# Fitting a nanobody to a strand edge and a proline-rich loop

An exposed β-strand offers backbone hydrogen bonds, but only to a partner that lines up with it. On this target, a bacterial galectin, such a strand lay beside a proline-rich loop, with charged residues scattered among hydrophobic ones. A nanobody had to satisfy the backbone while suiting that mixed surface.

Every structure and every effect on binding described here came from computation, and none was measured.

Target sequence: MATFKLNHMIFCDHVCETSGKVNMLGIFTTIWARQFPCQHPQFFIAISLSGQPNEHTFRLQFRDTSGNFILPPTPELKFRCPEFGEANVNVRIDGLRIQKPGFVAVEVFVDGEKLGEKDLIANQTS

Starting nanobody: QVQLQESGGGLVQAGGSLRLSCAASGSKFIMDAMGWYRQAPGKQRELVAHSILGKPPKYADSVKGRFTISRDNAKNTVYLQMNSLKPEDTAVYYCNAARKEGPYMLDIYWGQGTQVTVSS

Folding the sequences together gives this model.
Amino acid sequence: MATFKLNHMIFCDHVCETSGKVNMLGIFTTIWARQFPCQHPQFFIAISLSGQPNEHTFRLQFRDTSGNFILPPTPELKFRCPEFGEANVNVRIDGLRIQKPGFVAVEVFVDGEKLGEKDLIANQTS
Amino acid sequence: QVQLQESGGGLVQAGGSLRLSCAASGSKFIMDAMGWYRQAPGKQRELVAHSILGKPPKYADSVKGRFTISRDNAKNTVYLQMNSLKPEDTAVYYCNAARKEGPYMLDIYWGQGTQVTVSS
């Protein structure tokens, strides 16, 4: 039974396309801040998906450890999954505010169903 | 450079009203979603209300019937009318916005917040 696959979700400082290829610059897993609350500058979430061909919808949700939304629900983005290969979707985040050390669960939805998630981790520097 | 500018916060007595505004300056494009979050001291941030283009607004249970979200798309501005205010509504209120930029890019913006204090 065919389902969508979340091939990767990568946090990075920049995403750009060169000659049809995606460049992911400054890949990170953890935000480090001296004090909380903090506001992280612009970063990107690079996402790769594969599944049934043709047009589908994509959106994200951002939840804290208590299950509360940290950001409003994102608009749905239509994307086309190729007959062969992967579909890439990039999300630019500017000015994310993080209240305390911990994590933000970044959840991926395709056609209204949750496909997977990854934690964006925030630690305090000493 | 898109910036969110909140205004309209302040001190008000219980039972009173305030209207918050948030303008998305620096963008010629209508935001696909705009909304309000709040955070009280010692509490986690919670969604208050949000507006997505083409859909009815949604509210947290704690504010239904008292708060109304509205938008002026020509000004890229979202409003939160807060009536029958209670001391537990005291918080910093944050504006948030999202815009679909091209077929594969979603932009998310976060405001700096405006203080609302409700005295008994």

Numbering runs sequentially along each chain, without an antibody scheme. In the starting model, the binder's CDR3 loop paired with the target strand, with backbone hydrogen bonds from binder Tyr104, Leu106 and Ile108 to target Asn90, Arg92 and Asp94. Other binder residues covered the target loop around Pro72 and Pro75. Each swap was made in the current lead, initially this nanobody.

## Leu106 to Pro, Asp107 to Gly

Swapping Leu106 to Pro and Asp107 to Gly weakened the modelled interaction. The leucine had touched target Thr74, Pro75 and Val91, and the aspartate had formed a salt bridge with target Arg92. No reliable pose emerged. Proline lacks a backbone NH and glycine is flexible, so either could have upset strand pairing.

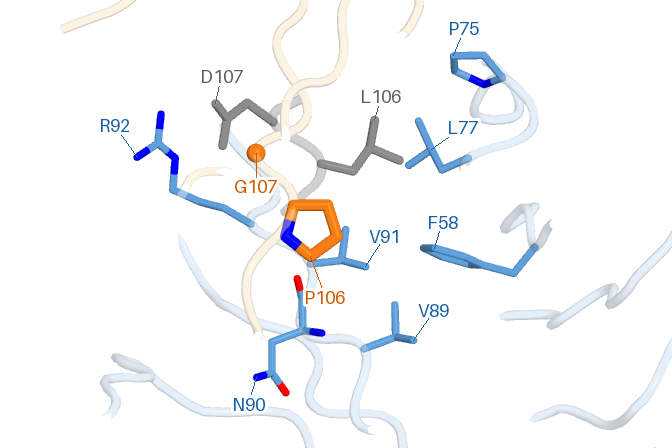
Leu106 to Pro and Asp107 to Gly, with old side chains gray, new ones orange, and target residues including Pro75, Val91 and Arg92 blue. In every panel, a dashed line is a polar contact in that particular model; the description keeps to bonds found in a majority of the models.

## Ala33 to Gly, Asn96 to Val, Asp107 to Tyr

With Ala33 to Gly, Asn96 to Val and Asp107 to Tyr, predicted affinity stayed about level, and the swaps were not kept. In a shifted pose, the valine reached target Pro75 as well as Pro72, while the tyrosine lay against target Arg92 without a salt bridge. Gains and losses may have cancelled.

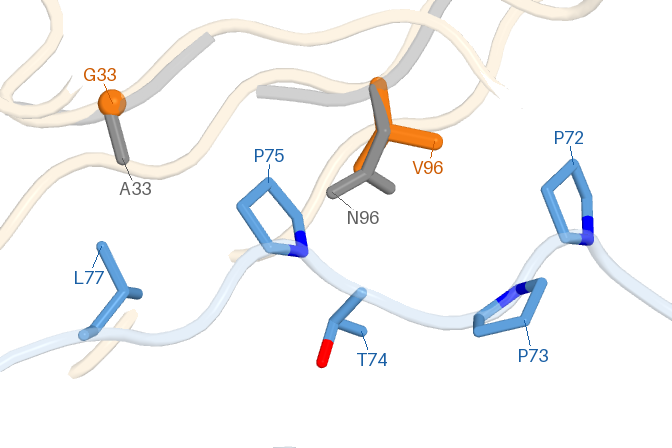
Asn96 to Val and Ala33 to Gly near target Pro72, Pro73 and Pro75, with the old binder laid onto the new pose.

## Leu106 to Arg

The predicted effect of Leu106 to Arg was negative. The variant could not be placed with confidence, but a long, charged side chain plausibly suited the niche by target Pro75 and Val91 less well than leucine.

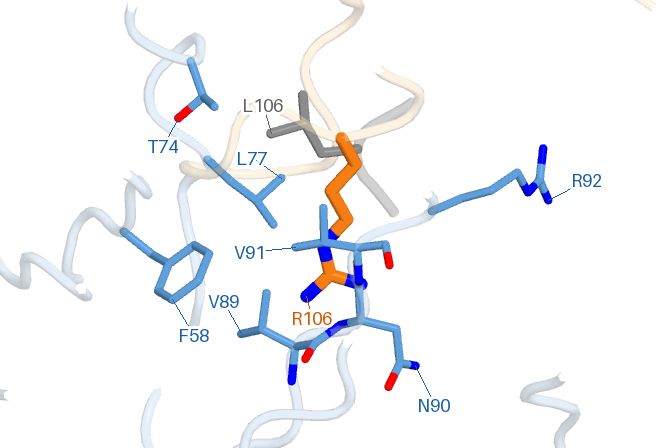
Leu106 to Arg, overlaid on the earlier pose near target Thr74, Leu77 and Val91.

## Ile108 to Gly

Changing Ile108 to Gly sent computed binding down. Isoleucine had nestled against target Phe62, Leu71 and Ile93. The new pose was uncertain, though removing the side chain probably uncovered this hydrophobic patch and loosened the binder's strand.

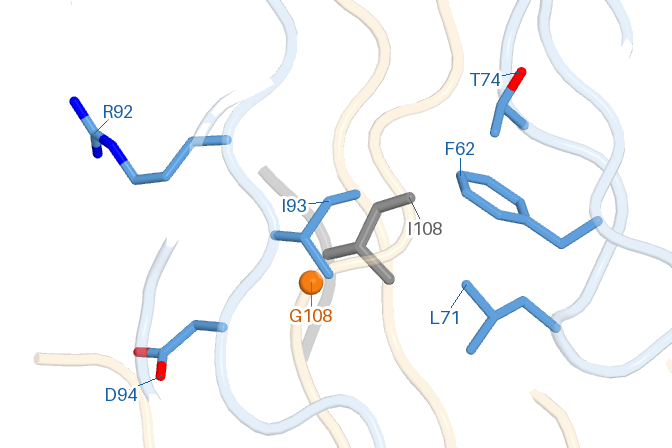
Ile108 to Gly, overlaid on the earlier pose near target Phe62, Leu71 and Ile93.

## Glu101 to Pro

Glu101 to Pro left the modelled interaction essentially unchanged and was not adopted. The salt bridge to target Arg92 disappeared, while binder Tyr104 moved its backbone pairing from target Asn90 to Arg92. The bridge seemed dispensable, or at least replaceable.

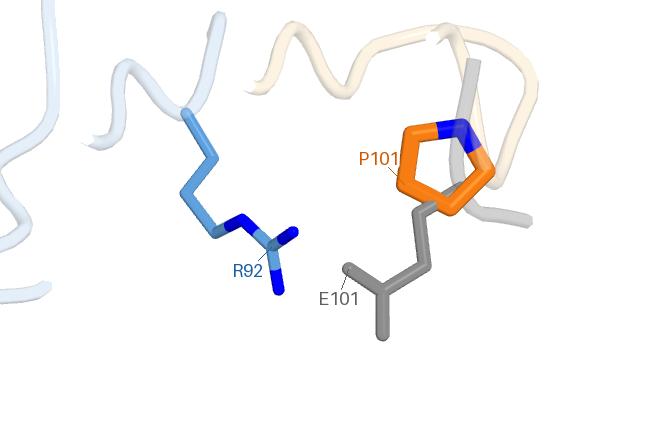
Glu101 to Pro beside target Arg92, with the old binder laid onto the new pose.

## Met105 to Gln

With Met105 to Gln, predicted affinity rose sharply, and this design became the current lead. Methionine had touched target Phe44, Asn90, Val91 and Arg92, whereas glutamine kept only Asn90. Elsewhere, binder Arg45 gained a hydrogen bond to the backbone of target Arg97, binder His50 met target Pro72, and binder Tyr104 met target Phe79. The polar side chain may have let the wider interface settle better, since its own contacts did not explain the gain.

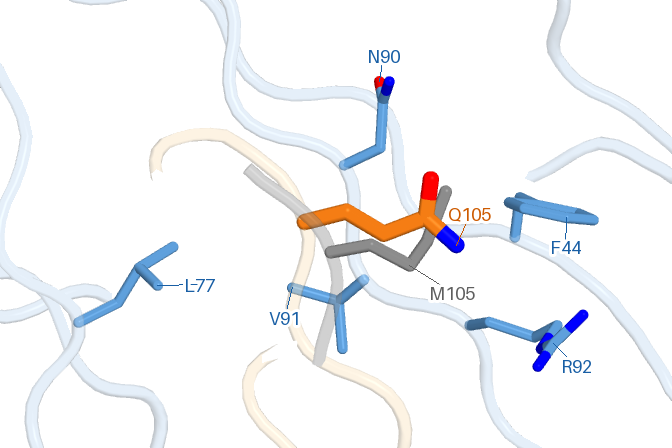
Met105 to Gln near target Phe44, Asn90, Val91 and Arg92.

## Asp32 to Glu, Asp107 to Gly

Asp32 to Glu with Asp107 to Gly was computed to be unfavorable. Glutamate still reached target Pro75, but glycine gave up the packing and salt bridge with target Arg92. That made glycine the likelier cause, although the swaps were not separated.

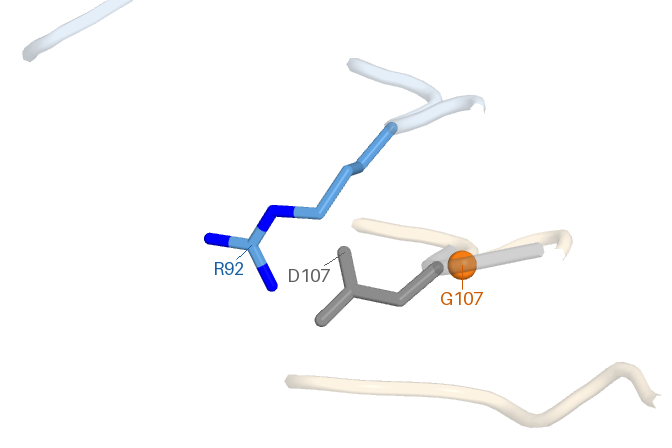
Asp107 to Gly beside target Arg92.

## His50 to Thr, Lys100 to Arg

After His50 to Thr and Lys100 to Arg, predicted affinity fell. Histidine had rested on target Pro72 and Pro73 and hydrogen-bonded to the latter's backbone, while threonine made no lasting contact. Arginine kept target Leu77 but lost Pro75, so both swaps reduced coverage of the loop.

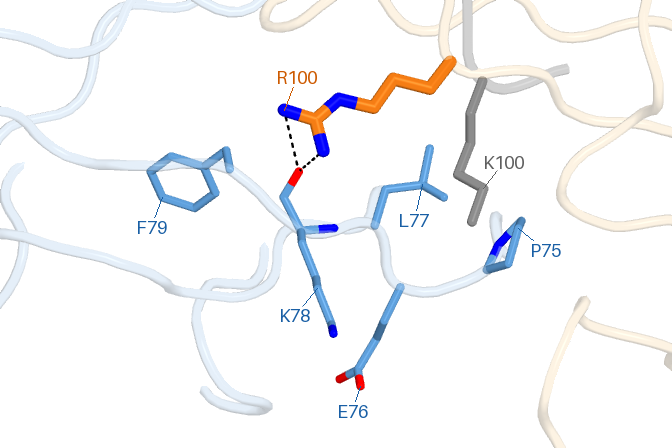
Lys100 to Arg near target Pro75, Glu76 and Leu77.

## Lys58 to Glu

Lys58 to Glu made the modelled interaction much weaker. Neither side chain consistently touched the target, yet other binder residues lost their hold on target Ile70, Pro72 and Pro75. The charge reversal may have acted indirectly, but the contacts did not show how.

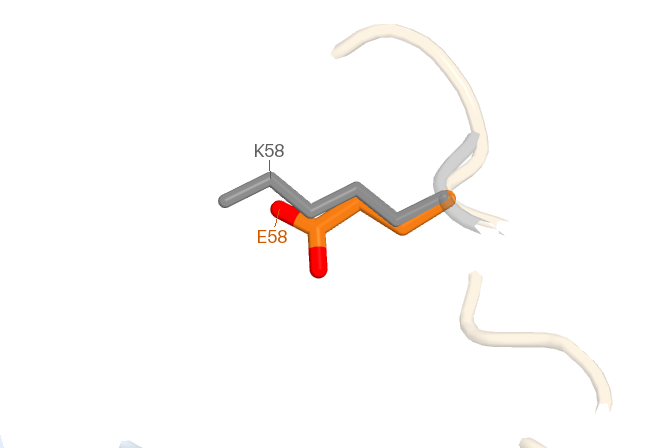
Lys58 to Glu, with the old binder laid onto the new pose and no target residue close enough to draw.

## Ala98 to Lys, Tyr104 to Thr, Gln105 to Tyr

Together, Ala98 to Lys, Tyr104 to Thr and Gln105 to Tyr had a strongly negative predicted effect. The old residues had contacted target Pro75, Phe79 and Asn90, respectively. Crowding or the loss of aromatic packing could have contributed, but no dependable pose was available to tell.

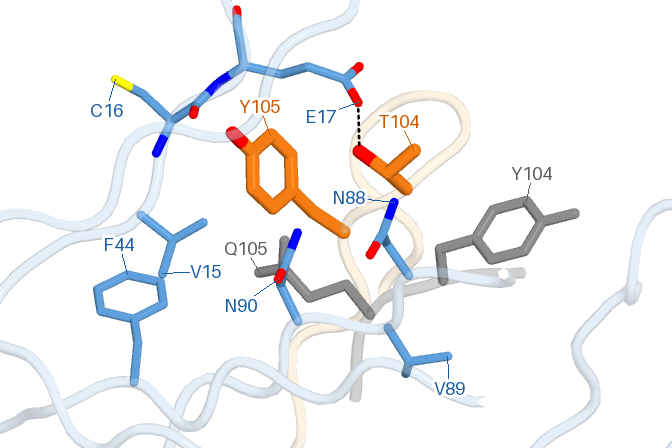
Tyr104 to Thr and Gln105 to Tyr near target Glu17, Phe44 and Asn90.

## Tyr104 to Glu

With Tyr104 to Glu alone, computed binding went down. Backbone pairing with target Asn90 survived, but the contact with target Phe79 and the hydrogen bond to the backbone of target Arg80 were lost. The new carboxylate also sat near target Glu17, where it was probably repelled.

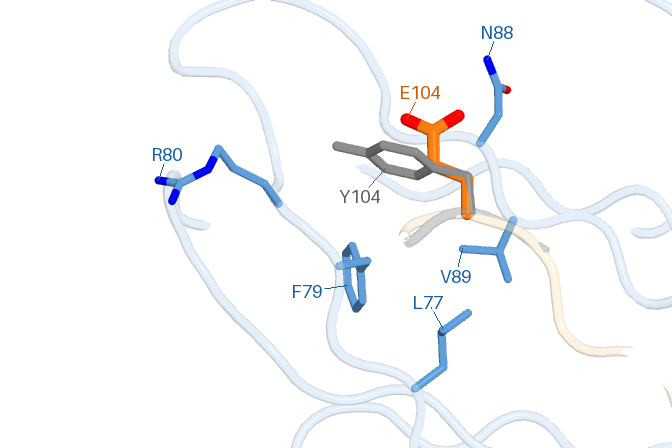
Tyr104 to Glu near target Phe79, Arg80 and Asn88.

## Arg99 to Leu, Lys100 to Glu, Tyr104 to Ser

Arg99 to Leu, Lys100 to Glu and Tyr104 to Ser were jointly computed to be unfavorable. Binder position 99 stayed off the interface, and glutamate lost lysine's contacts with target Pro75 and Leu77. Serine hydrogen-bonded to the backbone of target Asn88 but no longer reached Phe79. Lost nonpolar packing was a plausible cause.

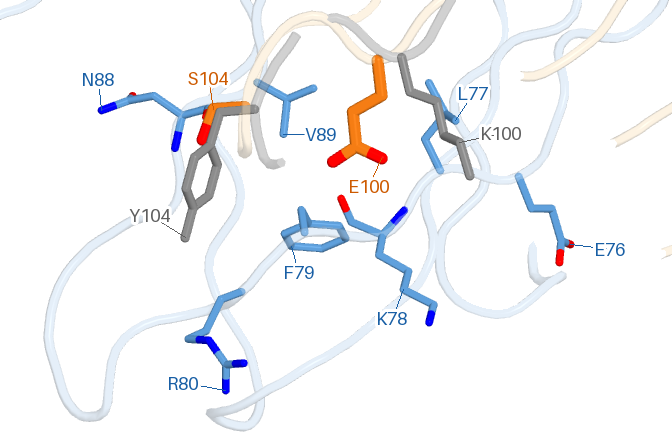
Tyr104 to Ser and Lys100 to Glu near target Leu77, Phe79 and Asn88.

## Leu106 to Val, Tyr109 to His

On swapping Leu106 to Val and Tyr109 to His, predicted affinity fell steeply. The tyrosine had hydrogen-bonded to target Arg92 and leaned on Asp94. Both replacements were shorter and may have missed their partners, though the model settled on no clear arrangement.

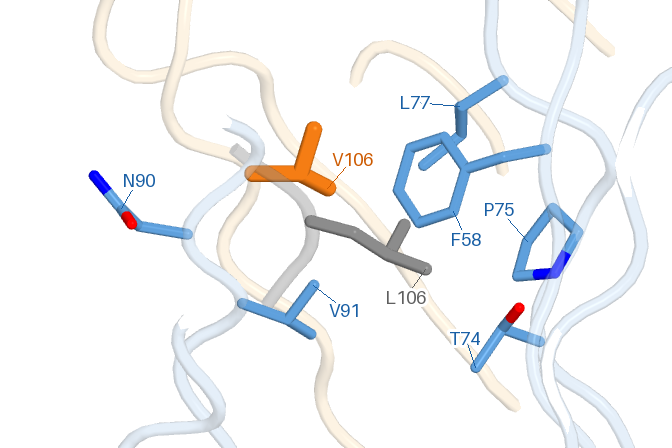
Leu106 to Val near target Thr74, Pro75 and Val91.

## Leu106 to Asp, Asp107 to Val

Leu106 to Asp with Asp107 to Val greatly weakened the modelled interaction. In a different pose, the new aspartate kept the backbone pairing but traded target Thr74, Pro75 and Val91 for Leu77. Valine touched target Arg92 without a salt bridge. Moving the charge from beside an arginine into nonpolar surroundings was probably costly.

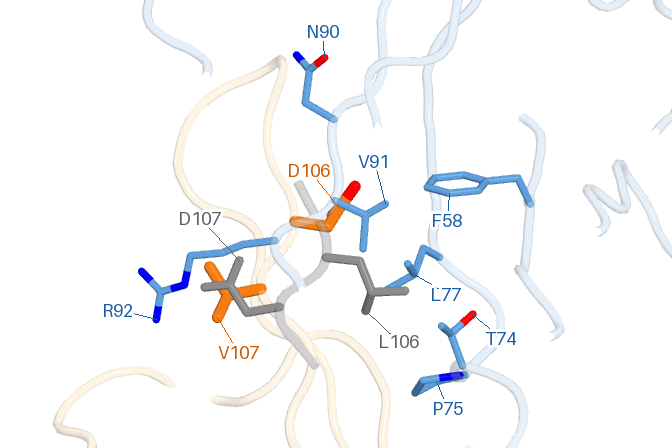
Leu106 to Asp and Asp107 to Val near target Leu77, Val91 and Arg92.

## Arg99 to Leu, Lys100 to Ile, Gly102 to Thr

Arg99 to Leu, Lys100 to Ile and Gly102 to Thr had a positive predicted effect, and all three entered the current lead. Isoleucine kept lysine's contacts with target Pro75 and Leu77, perhaps suiting them better without a charge. The leucine made no lasting contact, threonine only grazed target Leu77, and binder Glu101 regained its salt bridge to target Arg92. No single swap could be credited.

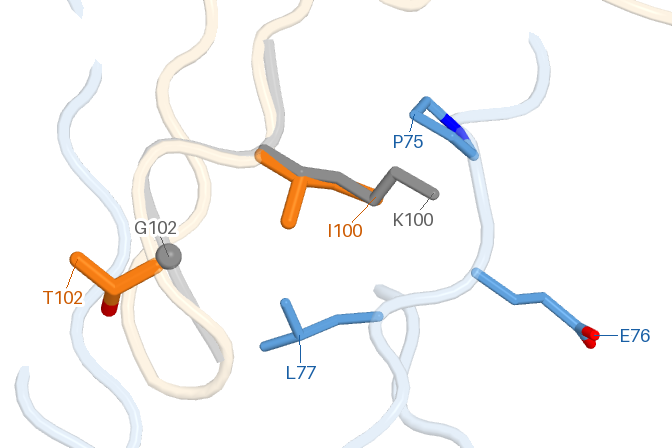
Lys100 to Ile and Gly102 to Thr near target Pro75, Glu76 and Leu77.

## Asp32 to Gly

Asp32 to Gly drove computed binding far down. Its contact with target Pro75 nearly vanished, and binder Trp110 lost its backbone bond to target Asp94 and its contact with Gly95. The aspartate may have helped position the whole nanobody.

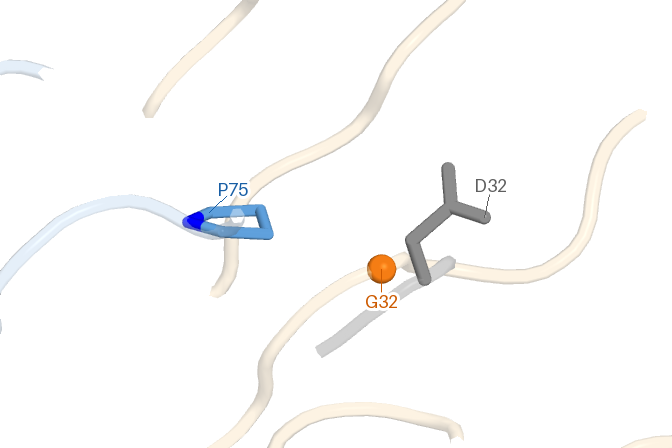
Asp32 to Gly beside target Pro75.

## Leu106 to Arg in the current lead

Tried in this newer background, Leu106 to Arg was computed to be highly unfavorable. Arginine kept the strand pairing and left target Thr74 for Phe58, Leu77 and the backbone of Lys78. However, the pose shifted, and the binder's framework lost hydrogen bonds to target Leu71, Arg97 and Gln99. Making room locally appeared to cost more elsewhere.

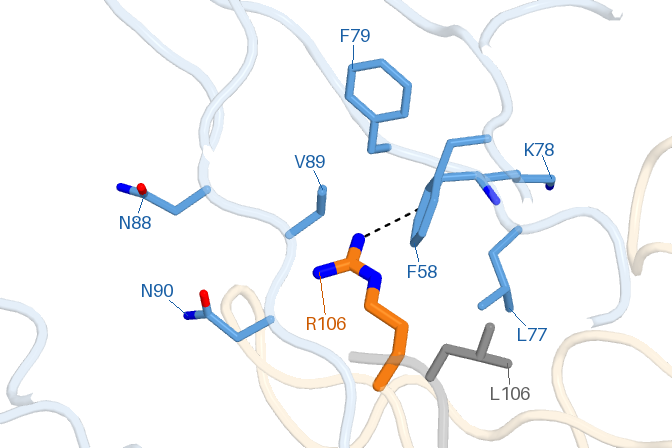
Leu106 to Arg near target Phe58, Leu77 and Lys78.

## Phe29 to Ser, Ile30 to Pro

With Phe29 to Ser and Ile30 to Pro, the modelled interaction got stronger, and both swaps were kept. Neither position steadily touched the target before or after. Binder His50 regained target Pro72, while a hydrogen bond to target Leu71 and the salt bridge from binder Glu101 were lost. A reshaped CDR1 loop was one possibility, but the contacts left the gain unexplained.

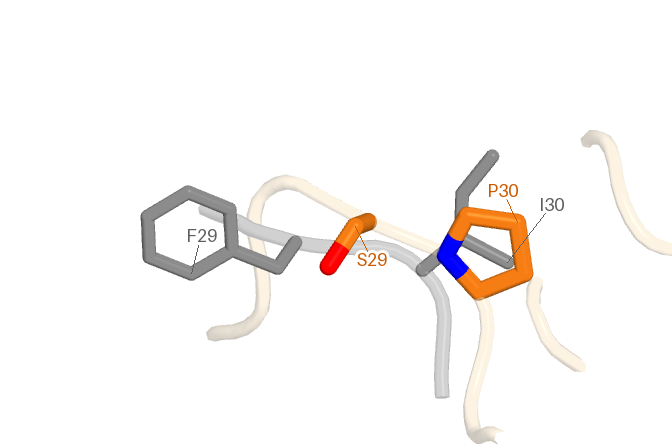
Phe29 to Ser and Ile30 to Pro, with no target residue close enough to draw.

## The resulting nanobody

That last design was the best overall, carrying Phe29 to Ser, Ile30 to Pro, Arg99 to Leu, Lys100 to Ile, Gly102 to Thr and Met105 to Gln. Its predicted affinity was far above the start's, with moderate confidence in the modelled interface.

Final sequence: QVQLQESGGGLVQAGGSLRLSCAASGSKSPMDAMGWYRQAPGKQRELVAHSILGKPPKYADSVKGRFTISRDNAKNTVYLQMNSLKPEDTAVYYCNAALIETPYQLDIYWGQGTQVTVSS

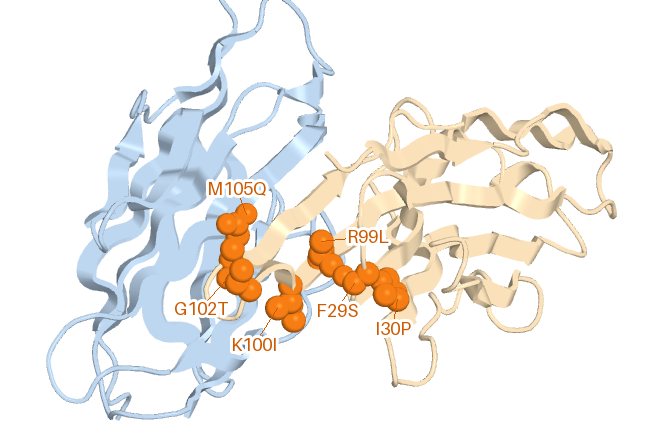
The final complex, with the target pale blue, the binder pale orange and side chains that differ from the start as orange spheres.

## What this target wants

The predictions favored a CDR3 strand paired with target Asn90, Arg92 and Asp94 and backed by fitted hydrophobic side chains. In the binder, that meant aromatic Tyr104 against target Phe79, Leu106 beside target Thr74, and Ile108 on target Phe62, Leu71 and Ile93. Glutamine was strongly preferred to methionine at binder position 105.

Around the target's proline-rich loop, the favored designs kept binder Asp32 and His50, and the best had nonpolar isoleucine at position 100. Salt bridges to target Arg92 looked optional, as the final model had none.

The predictions argued against a charge at binder position 106, glycine at 32 or 108, and glutamate at 58 or 104. They also favored judging a swap across the whole interface, because residues that never steadily touched the target still moved computed binding in both directions.